# Side-chain requirements of a minibinder for a Turicimonas DUF1857 protein

The site on this target, a DUF1857 domain-containing protein from Turicimonas, spans loops, strands and helices in which nonpolar and aromatic side chains lie among charged ones. A binder must cover the nonpolar surface without burying polar groups that have no partner. All structures and binding outcomes here come from prediction, and none from experiment.

Target sequence: MQKVHEHIIRMSSKTPDLAGKVTRDDLWMGLMFFVTHPENFISVLEDAEIDENLHPDGTTTLNRKLNFGPYTVQDVVETIPQELIKFNIDETEAIPQSRFEVQIEEPEAGVFFLRFTYFENTEHEQVKDAEQYKQLRIQAWEQKDKDVANKLLEMIAQGKFIPTKQ

Starting 78-residue minibinder: METIDEIIDKLAKKFERKFKKLIEEGEFGTPESLEKILIFFFEFLAYFPLNPKIIKKLQKFFKKYLKILKKIFKKKKK

Computed backbone of the complex, before any changes:
Amino acid sequence: MQKVHEHIIRMSSKTPDLAGKVTRDDLWMGLMFFVTHPENFISVLEDAEIDENLHPDGTTTLNRKLNFGPYTVQDVVETIPQELIKFNIDETEAIPQSRFEVQIEEPEAGVFFLRFTYFENTEHEQVKDAEQYKQLRIQAWEQKDKDVANKLLEMIAQGKFIPTKQ
Amino acid sequence: METIDEIIDKLAKKFERKFKKLIEEGEFGTPESLEKILIFFFEFLAYFPLNPKIIKKLQKFFKKYLKILKKIFKKKKK
Repeated sequence: MQKVHEHIIRMSSKTPDLAGKVTRDDLWMGLMFFVTHPENFISVLEDAEIDENLHPDGTTTLNRKLNFGPYTVQDVVETIPQELIKFNIDETEAIPQSRFEVQIEEPEAGVFFLRFTYFENTEHEQVKDAEQYKQLRIQAWEQKDKDVANKLLEMIAQGKFIPTKQ
Repeated sequence: METIDEIIDKLAKKFERKFKKLIEEGEFGTPESLEKILIFFFEFLAYFPLNPKIIKKLQKFFKKYLKILKKIFKKKKK
């Protein structure tokens, strides 16, 4: 599979009371909430069935069946805690193989970015036939990346991922 | 199991339902309604499995709605 696009978003709040409060833990918990509760992020999603398996090394595998109504997407999500999430879609008769990744990056202490990366099987005939729509697909991917990132920041600002009932 | 034509018909129904709802809520023809339609269109395009025929149809739906909103925006001017 070939990398066909990547997009980087800085994860910083515009609210002064959150200055320096966006942490790697907050981002990870938010991303896992995105993975496990996609219906909170994707307005066109009608239903999701998710089977989660935690491995001894702390990594997680999730098998997801996402029902958008007109179609259903099955993916396998693999996680490396605090680092990386991979969304894998296997090839079927109707669709080519693809992968989407979200990586937490900290180039300076307390400064976080999310890197969104898209992989496709560029040798597949449907991928070649879809090349004329690549700019439109990139626009949709980047808008989705922004929407996810903004929702995460909003939820972090609301304290939704702080493990405190204490 | 579902054909491409059946998927396209269901997509058209979802777009029509969203469009009707914007009209009923009095939001049709506003900048906010354009943003809502764009989000709706882009979510399907971002999460849809790659299929050139369906992408082509989604693009046609989007252009159709943009053309309608453009006419309304001209009427309101400025």

Each candidate is compared with the parent, the best design up to that point. Mutated residues always belong to the binder, and the partners they contact belong to the target. Where mutations are paired, the outcome applies to the pair.

## Helix 3, the adjoining loop and helix 4

Candidate 1 changes Phe42 to Leu and Pro52 to Asn, and predicted affinity decreases. In helix 3, Leu42 retains the contacts with target Ala140 and Gln143. At the start of helix 4, Asn52 still meets Gln126 and Asp129 but loses Ala130, while binder Gln59 gains Tyr133. Proline may suit this helix entrance better because it is rigid and nonpolar.

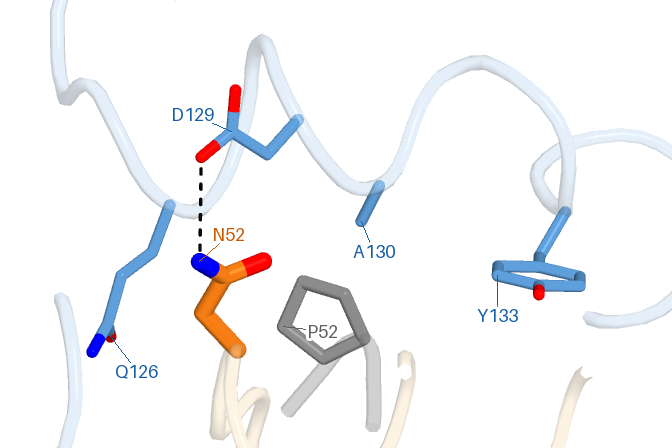
Pro52 to Asn near target Gln126, Asp129 and Ala130, with the old side chain gray, the new one orange and target residues blue. Here and below, any dashes link polar atoms that lie close in one sampled model; the text counts only contacts that most of the models share.

Mutating Phe42 to Thr and Leu50 to Ser in candidate 2 is predicted to strengthen binding. Thr42 reaches Ala140 and Gln143 with a much smaller side chain. In the loop, Leu50 lies against Pro96, Val127, Ala130 and Arg137, whereas Ser50 keeps Val127 and hydrogen-bonds to Arg137. A hydroxyl plausibly suits that charged neighbor better than a hydrocarbon does. Both mutations enter the parent.

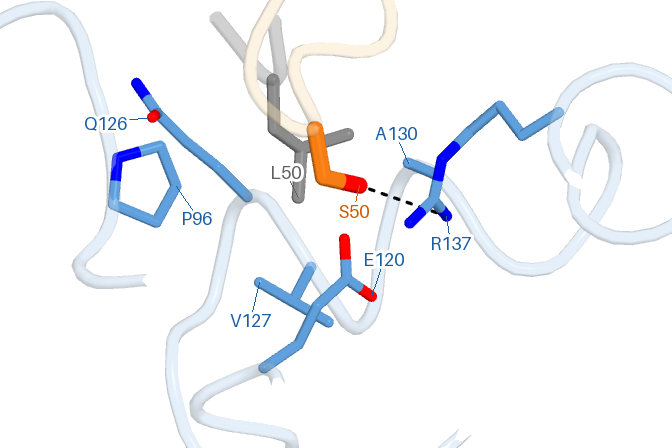
Leu50 to Ser among target Pro96, Val127, Ala130 and Arg137.

Candidate 3, with Phe48 to Trp and Pro49 to Phe, is predicted to be strongly deleterious. In the parent, these loop residues touch Tyr71 and Ile95, respectively. The mutant cannot be placed reliably on the target, so crowding by the larger rings is only a possible explanation.

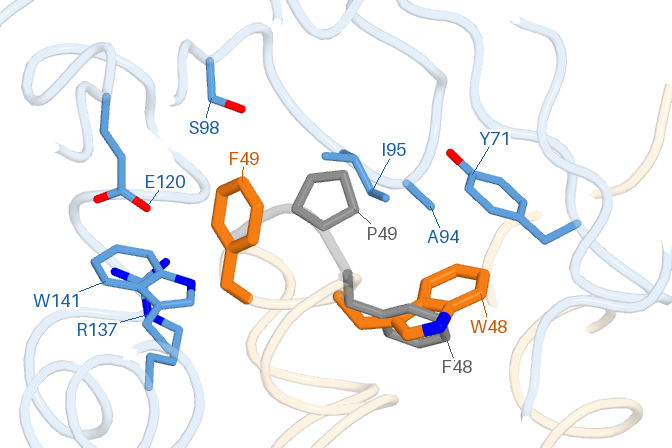
Phe48 to Trp and Pro49 to Phe near target Tyr71 and Ile95.

With Phe41 to Asp and Ile55 to Val in candidate 4, predicted affinity falls sharply. The parent sets Phe41 against Leu136, and Ile55 of helix 4 against Tyr133 and Arg137. No dependable complex emerges for the mutant. A carboxylate is a poor partner for leucine, and valine has less reach than isoleucine, so either could contribute.

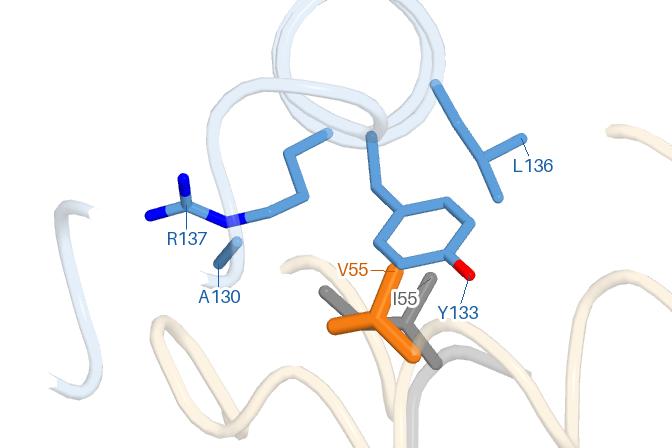
Ile55 to Val beside target Tyr133 and Arg137.

Candidate 5 combines Pro49 to Val with Ser50 to Phe and is predicted to weaken binding severely. Its position on the target is unresolved. The mutations remove both the proline that meets Ile95 and the hydroxyl that bonds to Arg137, and may also alter the loop's shape.

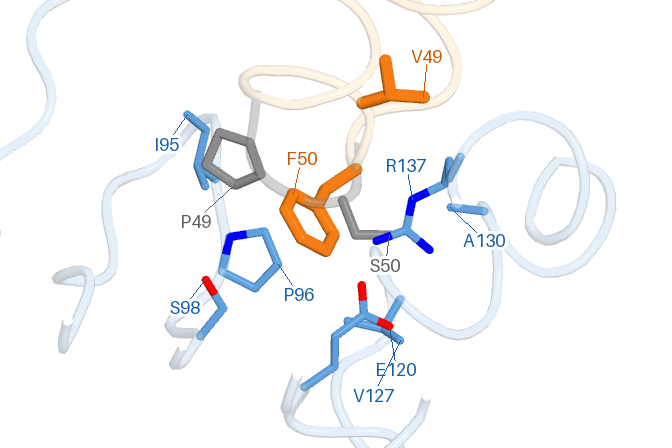
Pro49 to Val and Ser50 to Phe near target Ile95, Val127 and Arg137.

## Helix 1 and the surfaces around target Tyr71 and Tyr133

Ile7 to Phe and Thr42 to Leu, in candidate 6, bring a large decrease in predicted affinity. In helix 1, Phe7 adds Pro70 to the existing Tyr71 contact, but Leu42 loses Gln143. Binder Glu43 also loses its hydrogen bond to the backbone of target Val44, and contacts with Ala94 and between binder Leu45 and Ala140 disappear. The added bulk may shift the binder on the site.

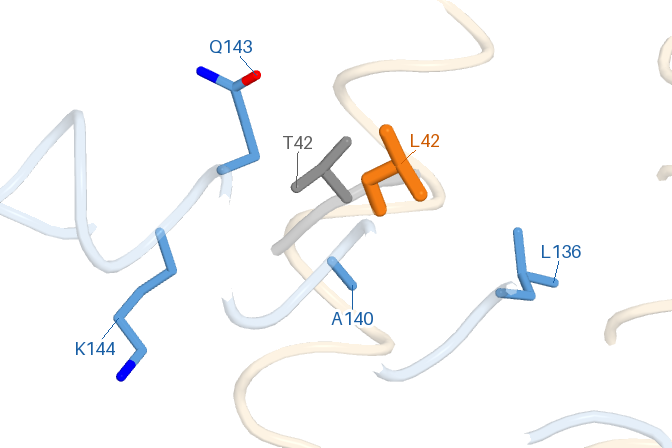
Thr42 to Leu beside target Ala140 and Gln143.

Candidate 7 changes Ile7 to Val and Phe48 to Val, which is predicted to be beneficial. Both valines preserve contact with Tyr71. The Val48 backbone now hydrogen-bonds to that tyrosine, and binder Pro49 gains contact with it. Smaller side chains may let the loop settle closer. Both mutations are carried forward.

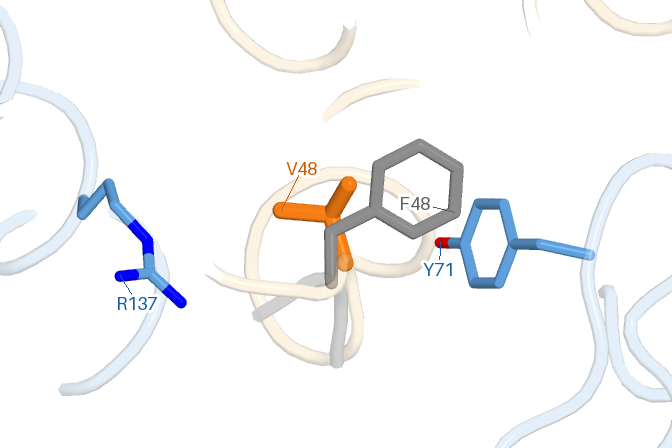
Phe48 to Val beside target Tyr71.

For candidate 8, Phe41 to Ile and Lys56 to Leu are predicted to be highly deleterious. Ile41 has no consistent partner where phenylalanine reaches Leu136, while Leu56 in helix 4 touches Tyr133 as lysine does. Both replacements of Phe41 accompany large predicted losses, suggesting a role for its ring, although neither is tested alone.

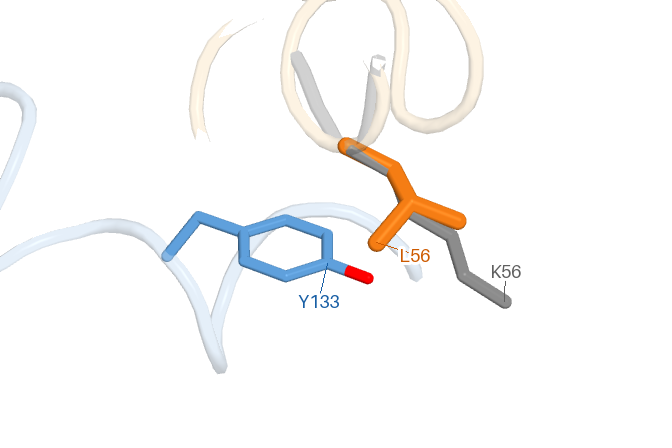
Lys56 to Leu beside target Tyr133.

Predicted affinity decreases in candidate 9, which carries Leu45 to Phe and Ile55 to Gln. Phe45 in helix 3 meets the same Leu136 and Ala140 as leucine, and Gln55 keeps Tyr133 but loses Arg137. The backbone of binder Tyr47 gains a hydrogen bond to Tyr71, while binder Asn51 loses one to the Ala94 backbone. The losses may outweigh the gain.

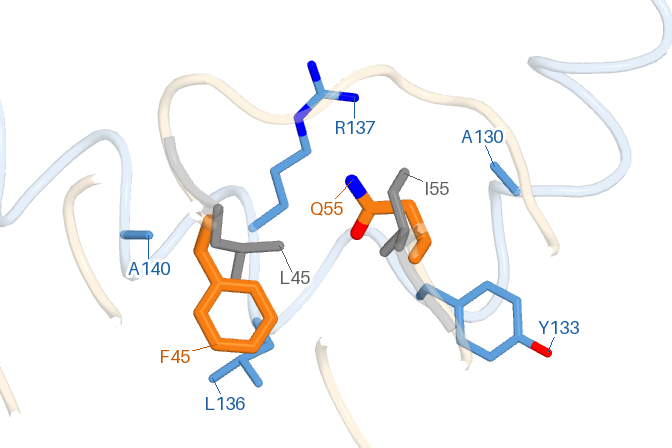
Leu45 to Phe and Ile55 to Gln along target Tyr133, Leu136, Arg137 and Ala140.

Candidate 10 introduces Leu11 to Phe and Lys56 to Ile and is predicted to weaken binding greatly. Position 11 in helix 1 still touches Pro70, and position 56 still touches Tyr133. These unchanged contacts do not explain the result.

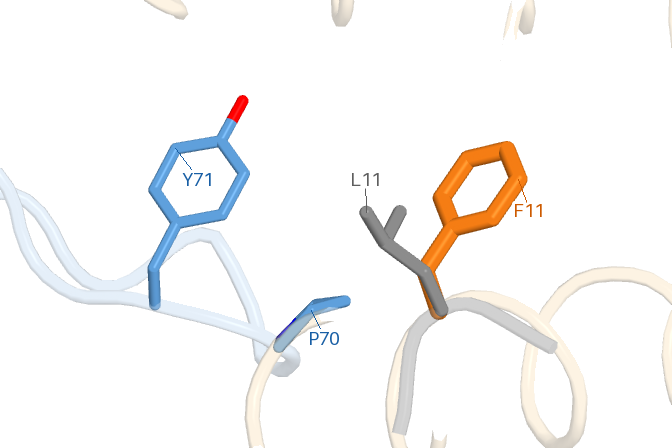
Leu11 to Phe near target Pro70 and Tyr71.

## Contacts with the target loops

The pairing of Phe40 to Val with Phe44 to His in candidate 11 is predicted to be strongly deleterious. Both helix 3 positions stay against target Val44. His44 hydrogen-bonds to Tyr71, but the Pro70 contact and backbone hydrogen bond of Phe44 are gone. The bond from binder Asn51 to Ala94 is also lost, despite a new one from the Leu45 backbone to Arg137. Smaller or more polar residues probably cover this nonpolar patch less well.

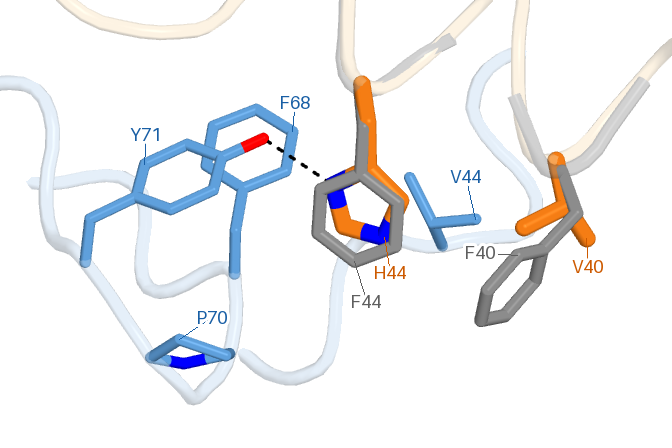
Phe40 to Val and Phe44 to His near target Val44, Pro70 and Tyr71.

In candidate 12, Asn51 to Thr alone lowers predicted affinity substantially. This loop residue exchanges its hydrogen bond to the Ala94 backbone for contact with Gln126. Nearby binder residues gain Phe34, Phe68 and Val73, but binder Lys14 and Phe44 lose Pro70, and Phe44 loses its backbone bond to Tyr71. The asparagine amide thus appears to hold the loop in register.

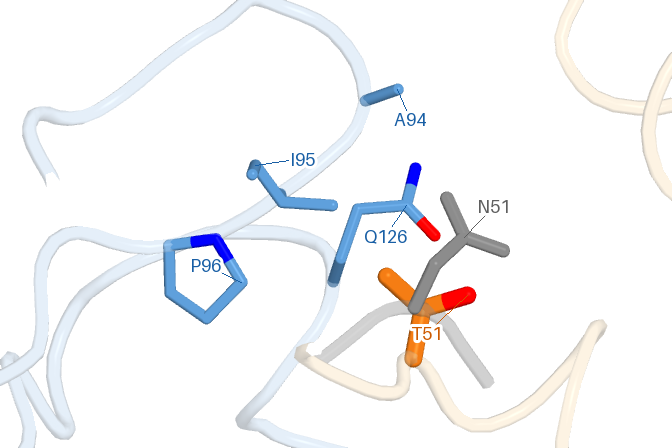
Asn51 to Thr near target Ala94 and Gln126.

Lys14 to Arg, in candidate 13, is predicted to be neutral. Arg14 in helix 1 keeps the Glu46 salt bridge and Pro70 contact and adds a hydrogen bond to the Phe68 backbone. Elsewhere, binder Met1 gains Glu93 and binder Ser50 loses Pro96. Either positive side chain seems adequate, and the parent retains lysine.

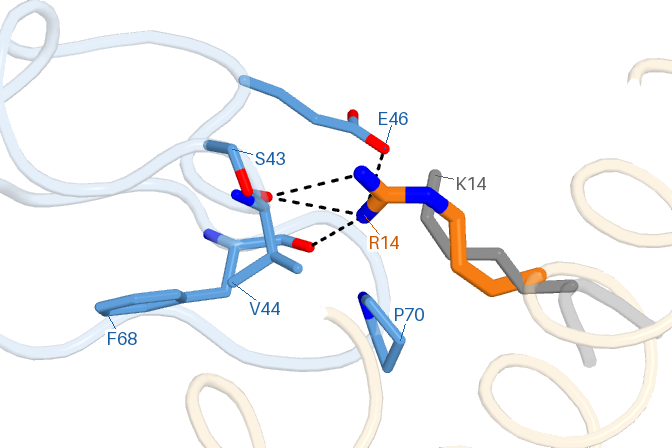
Lys14 to Arg near target Glu46, Phe68 and Pro70.

Candidate 14, with Phe44 to Tyr and Ile55 to Glu, is predicted to weaken binding. Tyr44 keeps the nonpolar contacts and hydrogen-bonds to the Phe68 backbone, but lacks the backbone bond to Tyr71, which binder Pro49 also stops touching. Glu55 stays against Tyr133 and forms a salt bridge with Arg137. The new polar bonds may not repay the cost of removing water from these groups.

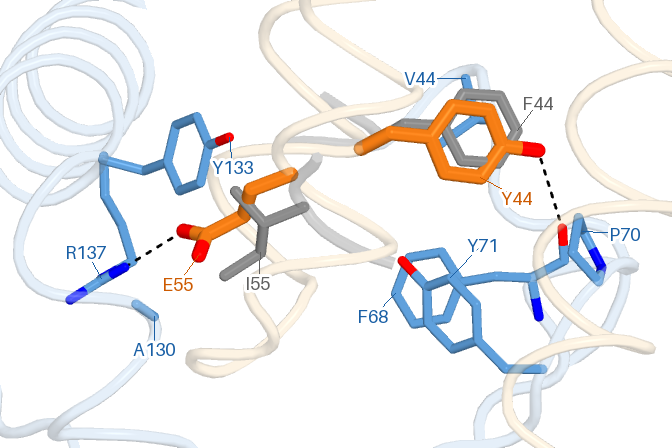
Phe44 to Tyr and Ile55 to Glu with target Phe68, Tyr71, Tyr133 and Arg137.

When Phe44 to Tyr accompanies Leu45 to Pro in candidate 15, predicted affinity drops steeply. No credible binding arrangement is found. Because Tyr44 permits a complex in candidate 14, proline is the likelier cause: it replaces the leucine facing Leu136 and Ala140 and lacks the backbone NH that helps maintain a helix.

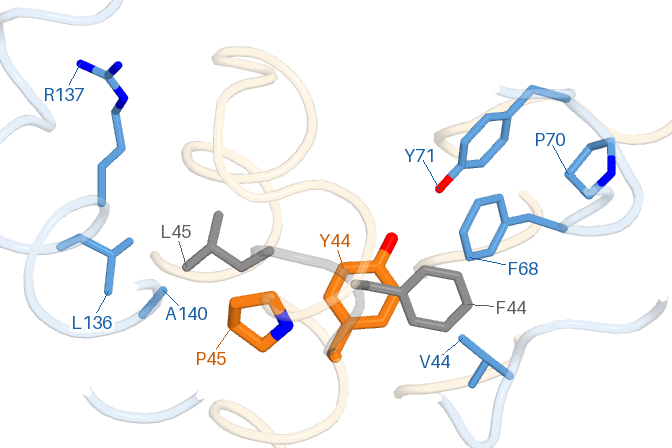
Phe44 to Tyr and Leu45 to Pro near target Val44, Tyr71, Leu136 and Ala140.

Candidate 16 changes only Pro49 to Phe and is predicted to be severely deleterious. Proline contacts both Tyr71 and Ile95 in the parent, whereas the mutant has no well-defined placement. This also occurs in the other candidates lacking Pro49, suggesting that the loop needs its compact, constrained ring.

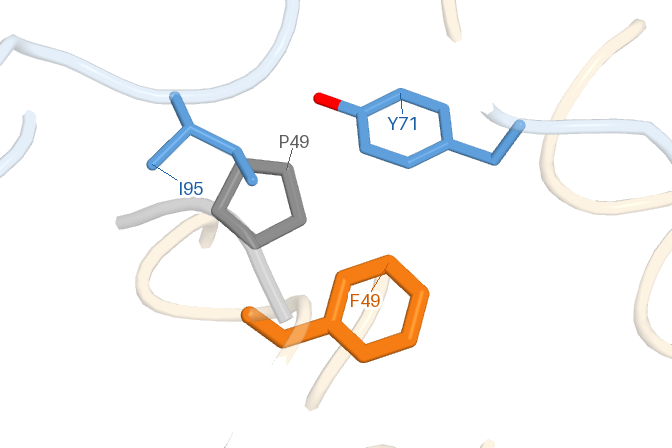
Pro49 to Phe near target Tyr71 and Ile95.

## Helices 1 and 4

Val7 to Ala and Gln59 to Glu, in candidate 17, are predicted to weaken binding markedly. Ala7 touches Pro70 instead of Tyr71, and binder Lys10 and Lys14 both lose Pro70. In helix 4, Glu59 retains Tyr133 but loses Leu136. Alanine may be too small to seat helix 1, or the new charge may be unwelcome near leucine.

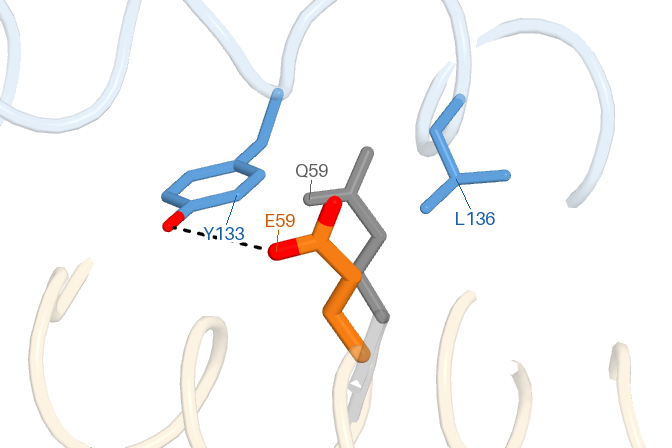
Gln59 to Glu near target Tyr133 and Leu136.

Candidate 18 changes Lys10 to Arg, and predicted affinity increases. Whereas Lys10 rests on Pro70, Arg10 forms a salt bridge with Glu46. Binder Lys14 gives up that bridge and hydrogen-bonds to the Ser43 backbone, Val7 moves from Tyr71 to Glu46 and Gly69, and Leu11 leaves Pro70. The longer side chain and its broad guanidinium group seem to reseat helix 1 favorably. The mutation is kept.

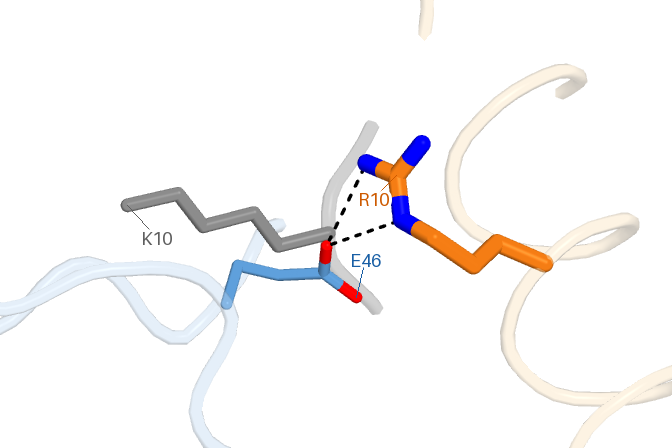
Lys10 to Arg beside target Glu46, with the parent binder superimposed on the new pose.

## The interface as a whole

Candidate 18 is the best design, with a confidently modelled interface and a large predicted improvement over the start. It carries Ile7 to Val, Lys10 to Arg, Phe42 to Thr, Phe48 to Val and Leu50 to Ser.

Final sequence: METIDEVIDRLAKKFERKFKKLIEEGEFGTPESLEKILIFFTEFLAYVPSNPKIIKKLQKFFKKYLKILKKIFKKKKK

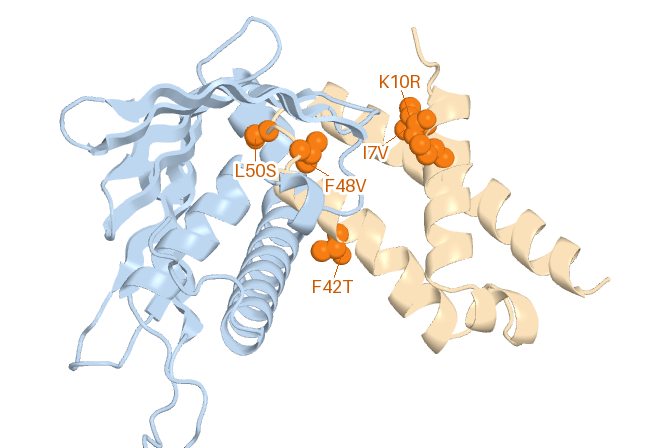
The final complex, with the target pale blue, the binder pale orange and side chains that differ from the start as orange spheres.

The predictions favor nonpolar coverage of target Val44, Phe68, Pro70 and Tyr71 by binder Phe40, Phe44 and Tyr47. Binder Glu43, never mutated, supplies hydrogen bonds to target Ser43 and Val44. The binder loop does best with compact, specific residues: Val48 at Tyr71, Pro49 against Tyr71 and Ile95, a Ser50 hydroxyl for Arg137, and an Asn51 amide for the Ala94 backbone.

Around this center, the predictions favor binder Arg10 opposite target Glu46, a modest branched side chain at position 7, and a small one at position 42 facing Ala140 and Gln143. Binder Pro52 and Ile55 suit the helical surface from target Gln126 to Tyr133. Only the preferences at positions 10, 49 and 51 rest on single mutations.

The predictions argue against large aromatics in the loop, proline within helix 3, replacement of binder Phe41, and polar substitutes at positions 44 and 55. They also caution against pursuing a new hydrogen bond or salt bridge at the expense of the loop's existing contacts with target Tyr71 and Ala94.